The target was a YbgC/FadM family acyl-CoA thioesterase.

Target sequence: MAYHATYLRWAERARTESLRDMGLPHSLMMERHDSILVVRRIEVEYWRPARLDDALVVETRVIAVKGVTLVLDQRMVQGAVTLAALRVELACVDRHGLRPKRIPEPWRSALSGAPGSTEKGE

Starting minibinder sequence: SPEEKLEDGLKEFEAIDFDSENVFEDMDAWYDRFEKYAEELKEEDPEVGEEFEEQFKELEDDKFIEIRKRR

Computed backbone of the complex, before any changes:
């Protein structure tokens, strides 16, 4: 089992759950605006392997909300130890992934004012 | 002037190559220029800045409708 693929899955789940916790799930963006957020680039720095029996937490912070681009930092943490750090660039595109679109309201305002978030991994 | 900025913005948007590897950066830069201009207008006269933002939003909505029709 590849450790870095597992971190990417946990990071994706954390991003999805953060939007849901804000009351602005990805499915609503598709329904209301025919838009989705897709990952364009991920940079990952691996610091330490995960311990098998400890809970993992994903910390997510918004770095920038641009016209069509959303930049996030995510950290994989067990206790006080950081396991990995990610820089994630997401782009807002139409539902077919063909063309960039402006990140719509209320997502734009909510993300611009969002505090960092923490989601449990698994 | 605000009117000239909107006209120039329309021409700039129409010139964006949506098949380019730089499209996301070009779209981000386009929006940033308008947001910064609107901030400058608001600092001078909030009513003027708010009117510009409304006009920009209408322009944006019209252009996305046109793009959708070309699909």

Every structure and binding outcome described here was predicted by computation, and none was measured.

Mutating binder tyrosine 31 to glutamate severely compromised predicted affinity, and the starting design remained the incumbent. Tyr31, in helix 2, had rested against target Gly67, Val68 and Arg102, whereas the candidate could not be placed reliably on the target. A carboxylate apparently could not replace the ring's broad packing surface, even beside an arginine.

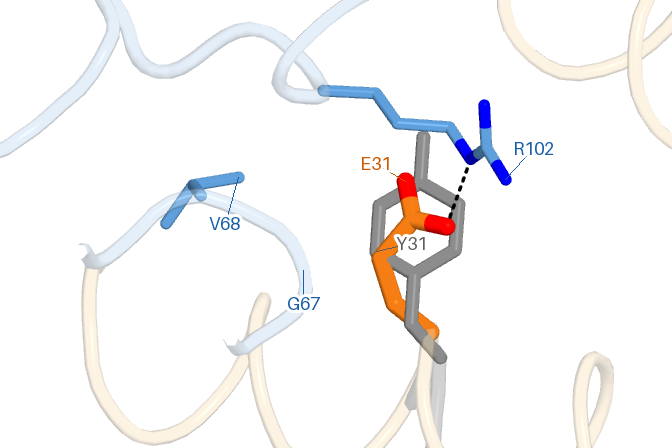
Tyrosine 31 to glutamate near target Gly67, Val68 and Arg102, with the old side chain gray, the new orange and target residues blue. The close-ups each come from a single predicted structure, whose polar contacts are dashed; the description keeps to bonds found in a majority of the models.

In the model, aspartate in place of glutamate 35 left the binder better at binding, and this candidate became the incumbent. Both acids formed a salt bridge from helix 2 to target Arg102. The shorter aspartate may have held that pairing with less loss of side-chain freedom.

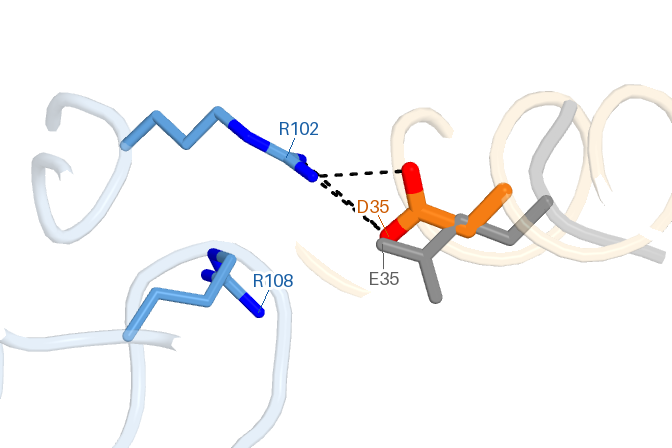
Glutamate 35 to aspartate, with target Arg102 and Arg108.

A candidate combining phenylalanine 24 to aspartate, glutamate 25 to asparagine, tyrosine 31 to serine and glutamate 60 to aspartate was expected to bind far less avidly than the incumbent and was discarded. In helix 2, Phe24 had covered target Arg40, Val68, Ala91, Val93 and Pro100, while Glu25 had paired with target Arg40. Glu60, in helix 3, had only grazed target Arg102. No dependable binding geometry remained. Losing two aromatic rings was a plausible cause, although the mutations' effects could not be separated.

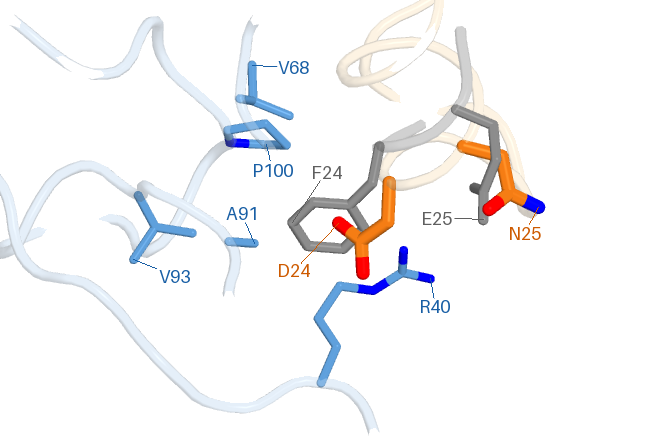
Phenylalanine 24 to aspartate and glutamate 25 to asparagine, overlaid on the earlier pose, with target Arg40, Val68, Ala91, Val93 and Pro100.

With phenylalanine 24 to tyrosine and phenylalanine 64 to methionine installed, the binder was predicted to be superior, and both were carried forward. Tyr24 kept the old ring's contacts except target Val93. In helix 3, Phe64 had leaned on target Lys101, whereas Met64 only brushed target Arg99 and Pro100. The binder also shifted on the target, and neither mutation could be credited alone.

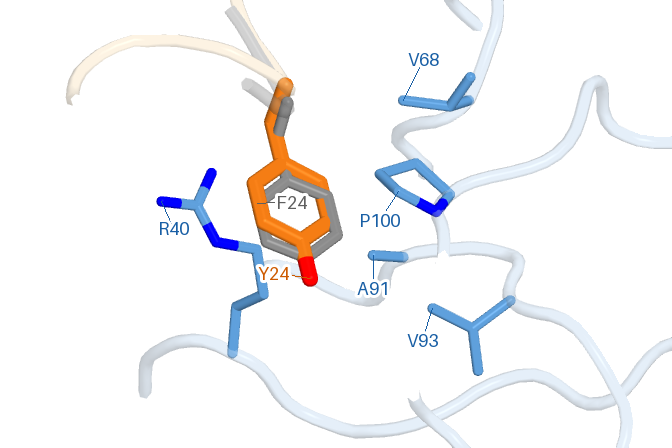
Phenylalanine 24 to tyrosine, with target Arg40, Val68, Ala91, Val93 and Pro100.

For tyrosine 24 to lysine with lysine 63 to glutamate, modelled binding deteriorated sharply, and the incumbent stood. The candidate had no well-defined placement. Because Lys63 in helix 3 had made no lasting target contact, position 24 was the likelier cause: a positive charge replaced a ring on a largely nonpolar patch beside target Arg40.

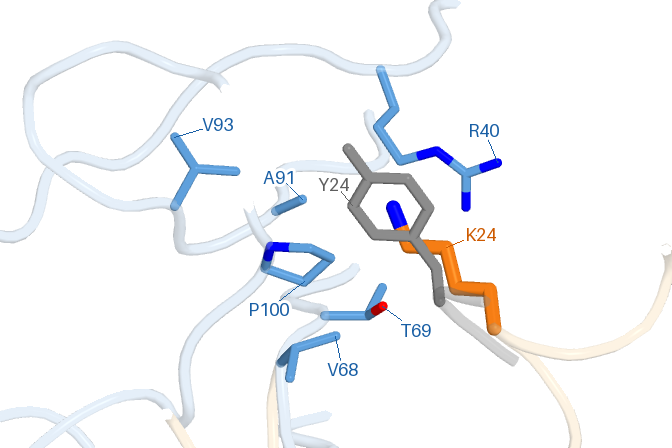
Tyrosine 24 to lysine, overlaid on the earlier pose, with target residues including Arg40, Val68, Ala91 and Pro100.

Changing methionine 27 to leucine left predicted affinity essentially unchanged, and the candidate was not adopted. Either side chain reached from helix 2 to target Val68 and Pro100, consistent with an exchange between similarly sized hydrophobic residues. Binder Val23 lost its contact with target Pro100.

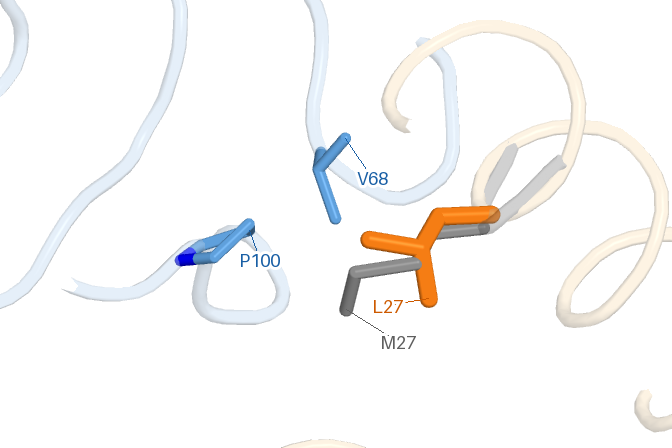
Methionine 27 to leucine, with target Val68 and Pro100.

The arginine 71 to glutamine mutation had little effect on computed affinity and was not retained. The binder's terminal arginine had lacked a persistent partner, whereas Gln71 hydrogen-bonded to the backbone of target Leu98. A bond at a potentially mobile chain end may have been worth little.

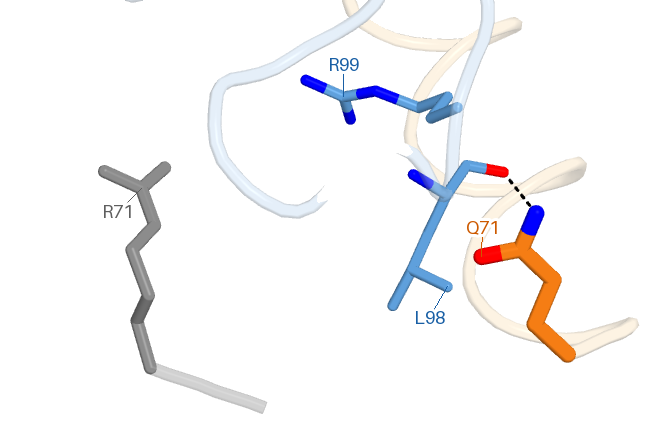
Arginine 71 to glutamine, with target Leu98 and Arg99 and the old binder overlaid on the new pose.

In the model, tyrosine 24 to valine with aspartate 35 to leucine left the binder much worse at binding, and both were dropped. Val24 still touched target Arg40, Val68 and Pro100 but no longer reached Ala91. Leu35 could not form the salt bridge and only skimmed target Arg102 and Arg108. Reduced packing, the lost charge pair or both could have been responsible.

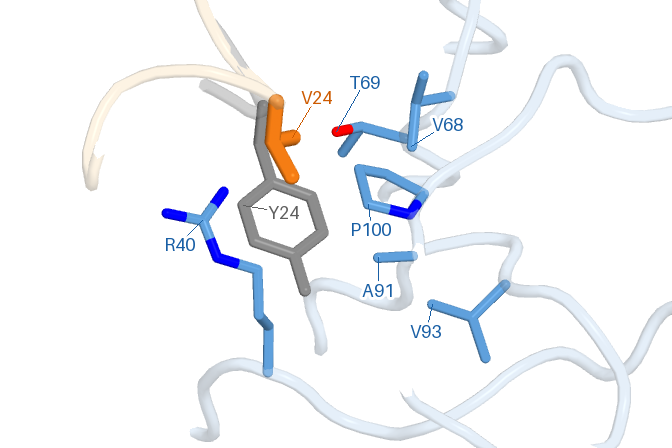
Tyrosine 24 to valine, with target residues including Arg40, Val68, Ala91 and Pro100.

The isoleucine 67 to leucine mutant was expected to bind more avidly than the incumbent and replaced it. Ile67, in helix 3, had packed against target Arg99, while Leu67 hydrogen-bonded to that residue through its own backbone. Binder Glu25 and Arg71 also came near like charges, target Glu89 and Arg99 respectively. These mixed changes did not clearly explain the gain.

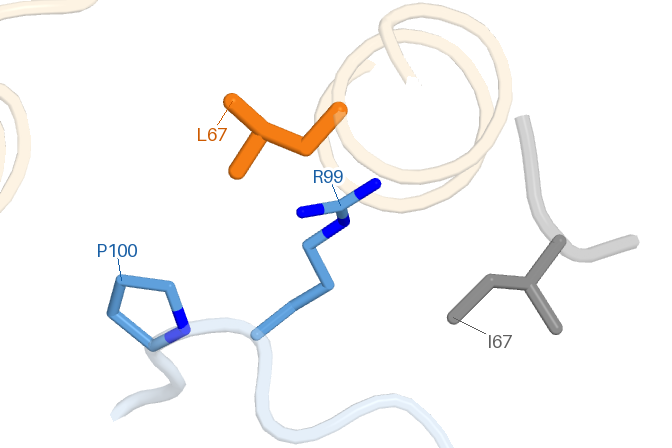
Isoleucine 67 to leucine, with target Arg99 and Pro100 and the old binder overlaid on the new pose.

With lysine 5 to glutamine, phenylalanine 13 to tyrosine, methionine 27 to leucine and lysine 42 to alanine installed, the candidate was predicted to be a superior binder, and all four were kept. Positions 5 and 13 in helix 1 and 42 in helix 2 had no stable target contact before or after, and Leu27 preserved the packing against target Val68 and Pro100.

Elsewhere, binder Asp19 gained a salt bridge to target Arg99, and binder Phe18 and Met64 gained packing against target Pro100 and Asp94 respectively. Binder Glu25 was no longer close to target Glu89, though the Leu67 hydrogen bond disappeared. The benefit may have come from this readjustment and could not be assigned to one mutation; Leu27 alone had earlier been neutral.

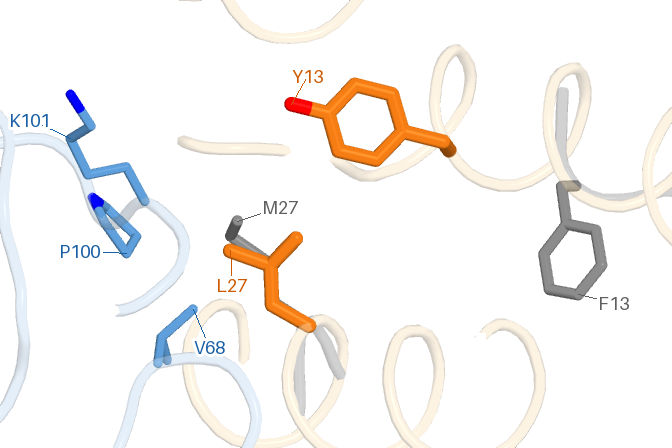
Methionine 27 to leucine and phenylalanine 13 to tyrosine, with target Val68, Pro100 and Lys101.

For phenylalanine 18 to asparagine with methionine 64 to aspartate, predicted binding deteriorated greatly, and neither was kept. Binder loop residue 18 moved from target Pro100 to Arg99. Position 64 traded packing against target Asp94 and Lys101 for a salt bridge with Arg99, while binder Asp19 lost its own bridge to that arginine and binder Arg68 left target His96. The new charge pair apparently did not repay these losses.

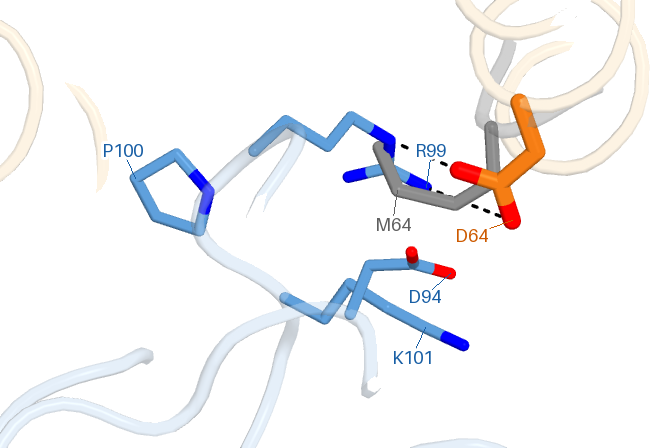
Methionine 64 to aspartate, with target Asp94, Arg99, Pro100 and Lys101.

Changing leucine 27 to phenylalanine greatly decreased computed affinity, so leucine stayed. The ring still contacted target Val68 and Pro100, but binder Phe18 slid from target Pro100 to Arg99. Binder Asp19 lost its salt bridge, Met64 left target Asp94, and binder Arg68 approached the like-charged target Lys101. Since methionine and leucine both fitted, the bulkier, rigid ring probably disturbed the surrounding contacts.

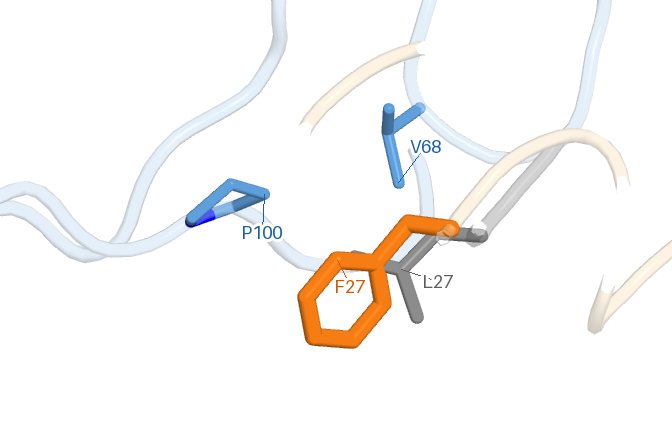
Leucine 27 to phenylalanine, with target Val68 and Pro100.

Together, phenylalanine 18 to leucine and glutamate 25 to asparagine severely compromised predicted affinity and were rejected. Neither new residue engaged the target consistently, so the packing against target Pro100 and the salt bridge to target Arg40 both vanished. Binder Asp19, Met64 and Arg68 also lost contacts, and Arg68 neared target Lys101. Either mutation could have driven the decline.

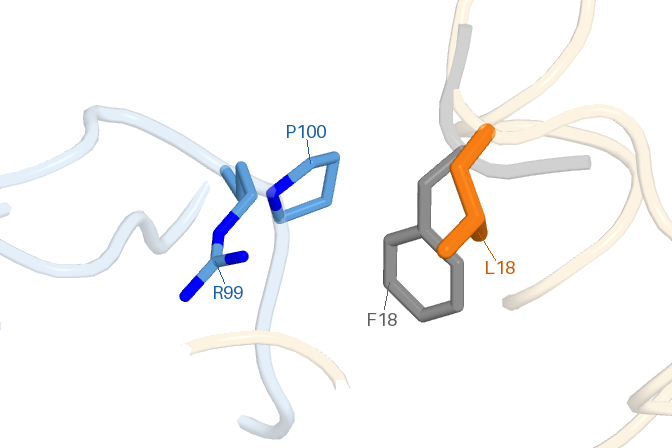
Phenylalanine 18 to leucine, with target Arg99 and Pro100.

In the model, aspartate 28 to serine with arginine 68 to glutamine left the binder far worse at binding, and the incumbent was retained. Asp28, in helix 2, had touched target Lys66 and hydrogen-bonded to the backbone of Gly67, Val68 and Thr69, as well as the Thr69 side chain. Binder Arg68, in helix 3, had formed salt bridges with target Asp34 and Asp94 and lain against His96. The candidate yielded no reliable complex. A short, neutral serine was unlikely to reproduce the carboxylate's network, but the loss of arginine may also have mattered.

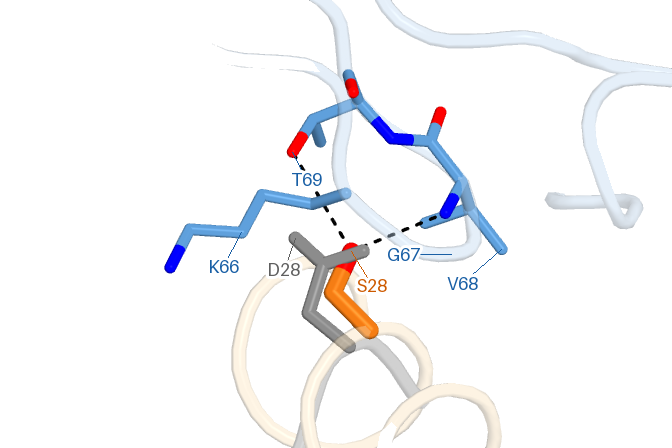
Aspartate 28 to serine, with target Lys66, Gly67, Val68 and Thr69.

The candidate carrying phenylalanine 56 to leucine and arginine 70 to glutamine was expected to bind more avidly and became the incumbent. Neither helix 3 position had held a regular target contact, and Leu56 and Gln70 only grazed target Arg102 and Arg99 respectively. These contacts explained little, although removing a positive charge near a basic target loop may have helped.

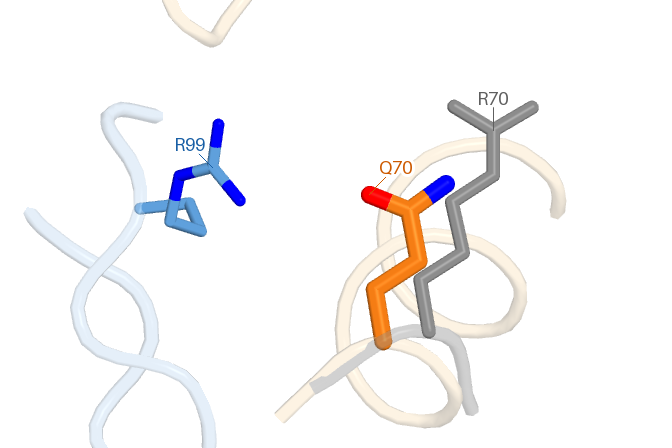
Arginine 70 to glutamine, with target Arg99.

With lysine 11 to alanine and valine 48 to leucine installed, the binder was predicted to be roughly equivalent, and neither was adopted. These positions, in helices 1 and 3, made no sustained target contact in either form, consistent with the neutral result.

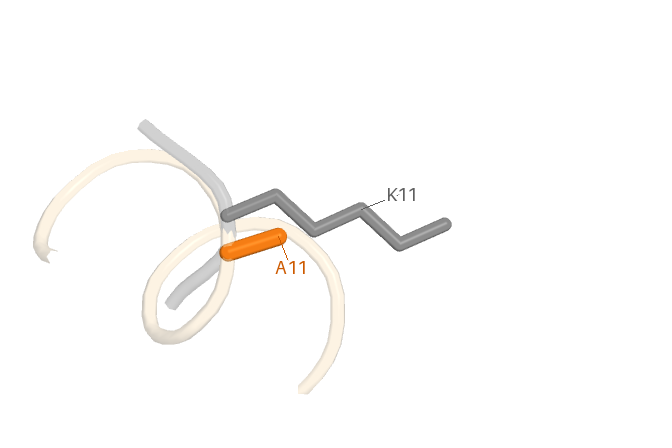
Lysine 11 to alanine, with no target residue near enough to be drawn.

For phenylalanine 52 to tyrosine, modelled binding remained about the same, and the incumbent stood. Neither ring engaged the target steadily from this helix 3 position, so the added hydroxyl apparently offered the interface nothing.

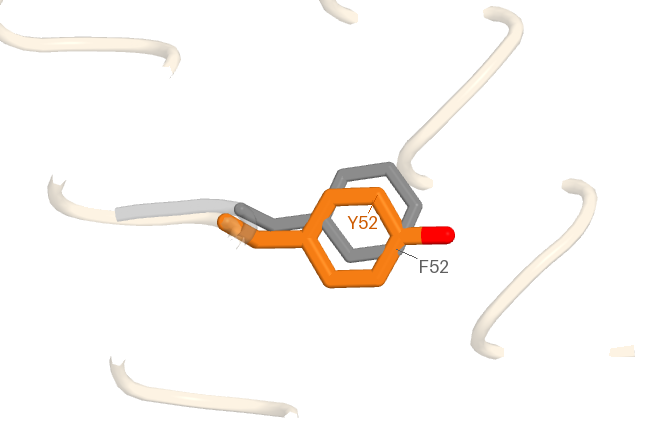
Phenylalanine 52 to tyrosine, with no target residue near enough to be drawn.

The best design overall carried Gln5, Tyr13, Tyr24, Leu27, Asp35, Ala42, Leu56, Met64, Leu67 and Gln70. It was predicted to bind far better than the starting design, through a confidently modelled interface.

Final sequence: SPEEQLEDGLKEYEAIDFDSENVYEDLDAWYDRFDKYAEELAEEDPEVGEEFEEQLKELEDDKMIELRKQR

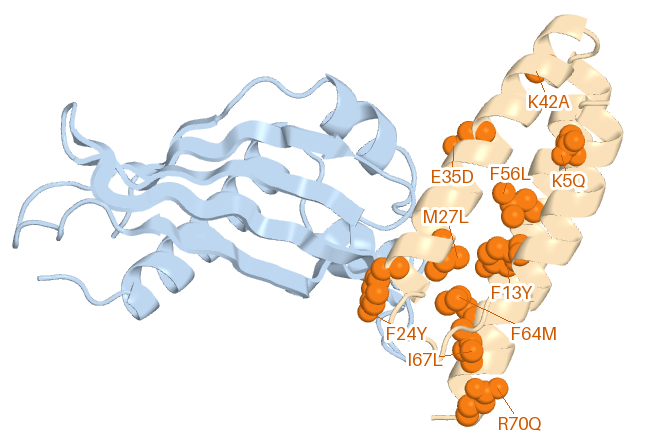
The final complex, with the target pale blue, the binder pale orange and side chains that differ from the start as orange spheres.

The predictions favored a binder whose helix 2 covered target Val68 and Pro100, using aromatic rings at positions 24 and 31 and a medium-sized hydrophobic residue at 27, supported by Val23. Acidic binder residues surrounded this patch: Asp28 hydrogen-bonded to the target backbone from Gly67 to Thr69, while Asp19, Glu25 and Asp35 paired with target Arg99, Arg40 and Arg102 respectively. Aspartate was preferred to glutamate at 35. In the binder loop, Phe18 lay against target Pro100. Helix 3 extended the interface, with Met64 against target Asp94 and Lys101, Leu67 against target Arg99, and Arg68 paired with target Asp94. Single mutations supported the preferences at 27, 31, 35 and 67; the others rested on combined mutations or contacts alone.

The predictions disfavored glutamate at 31 and phenylalanine at 27. Within combined mutations, they also disfavored small or charged residues at 24, loss of the ring at 18, aspartate at 64, and removal of the charges at 25, 28, 35 or 68. An added hydrogen bond or salt bridge did not guarantee better predicted binding, particularly when existing packing was lost with it.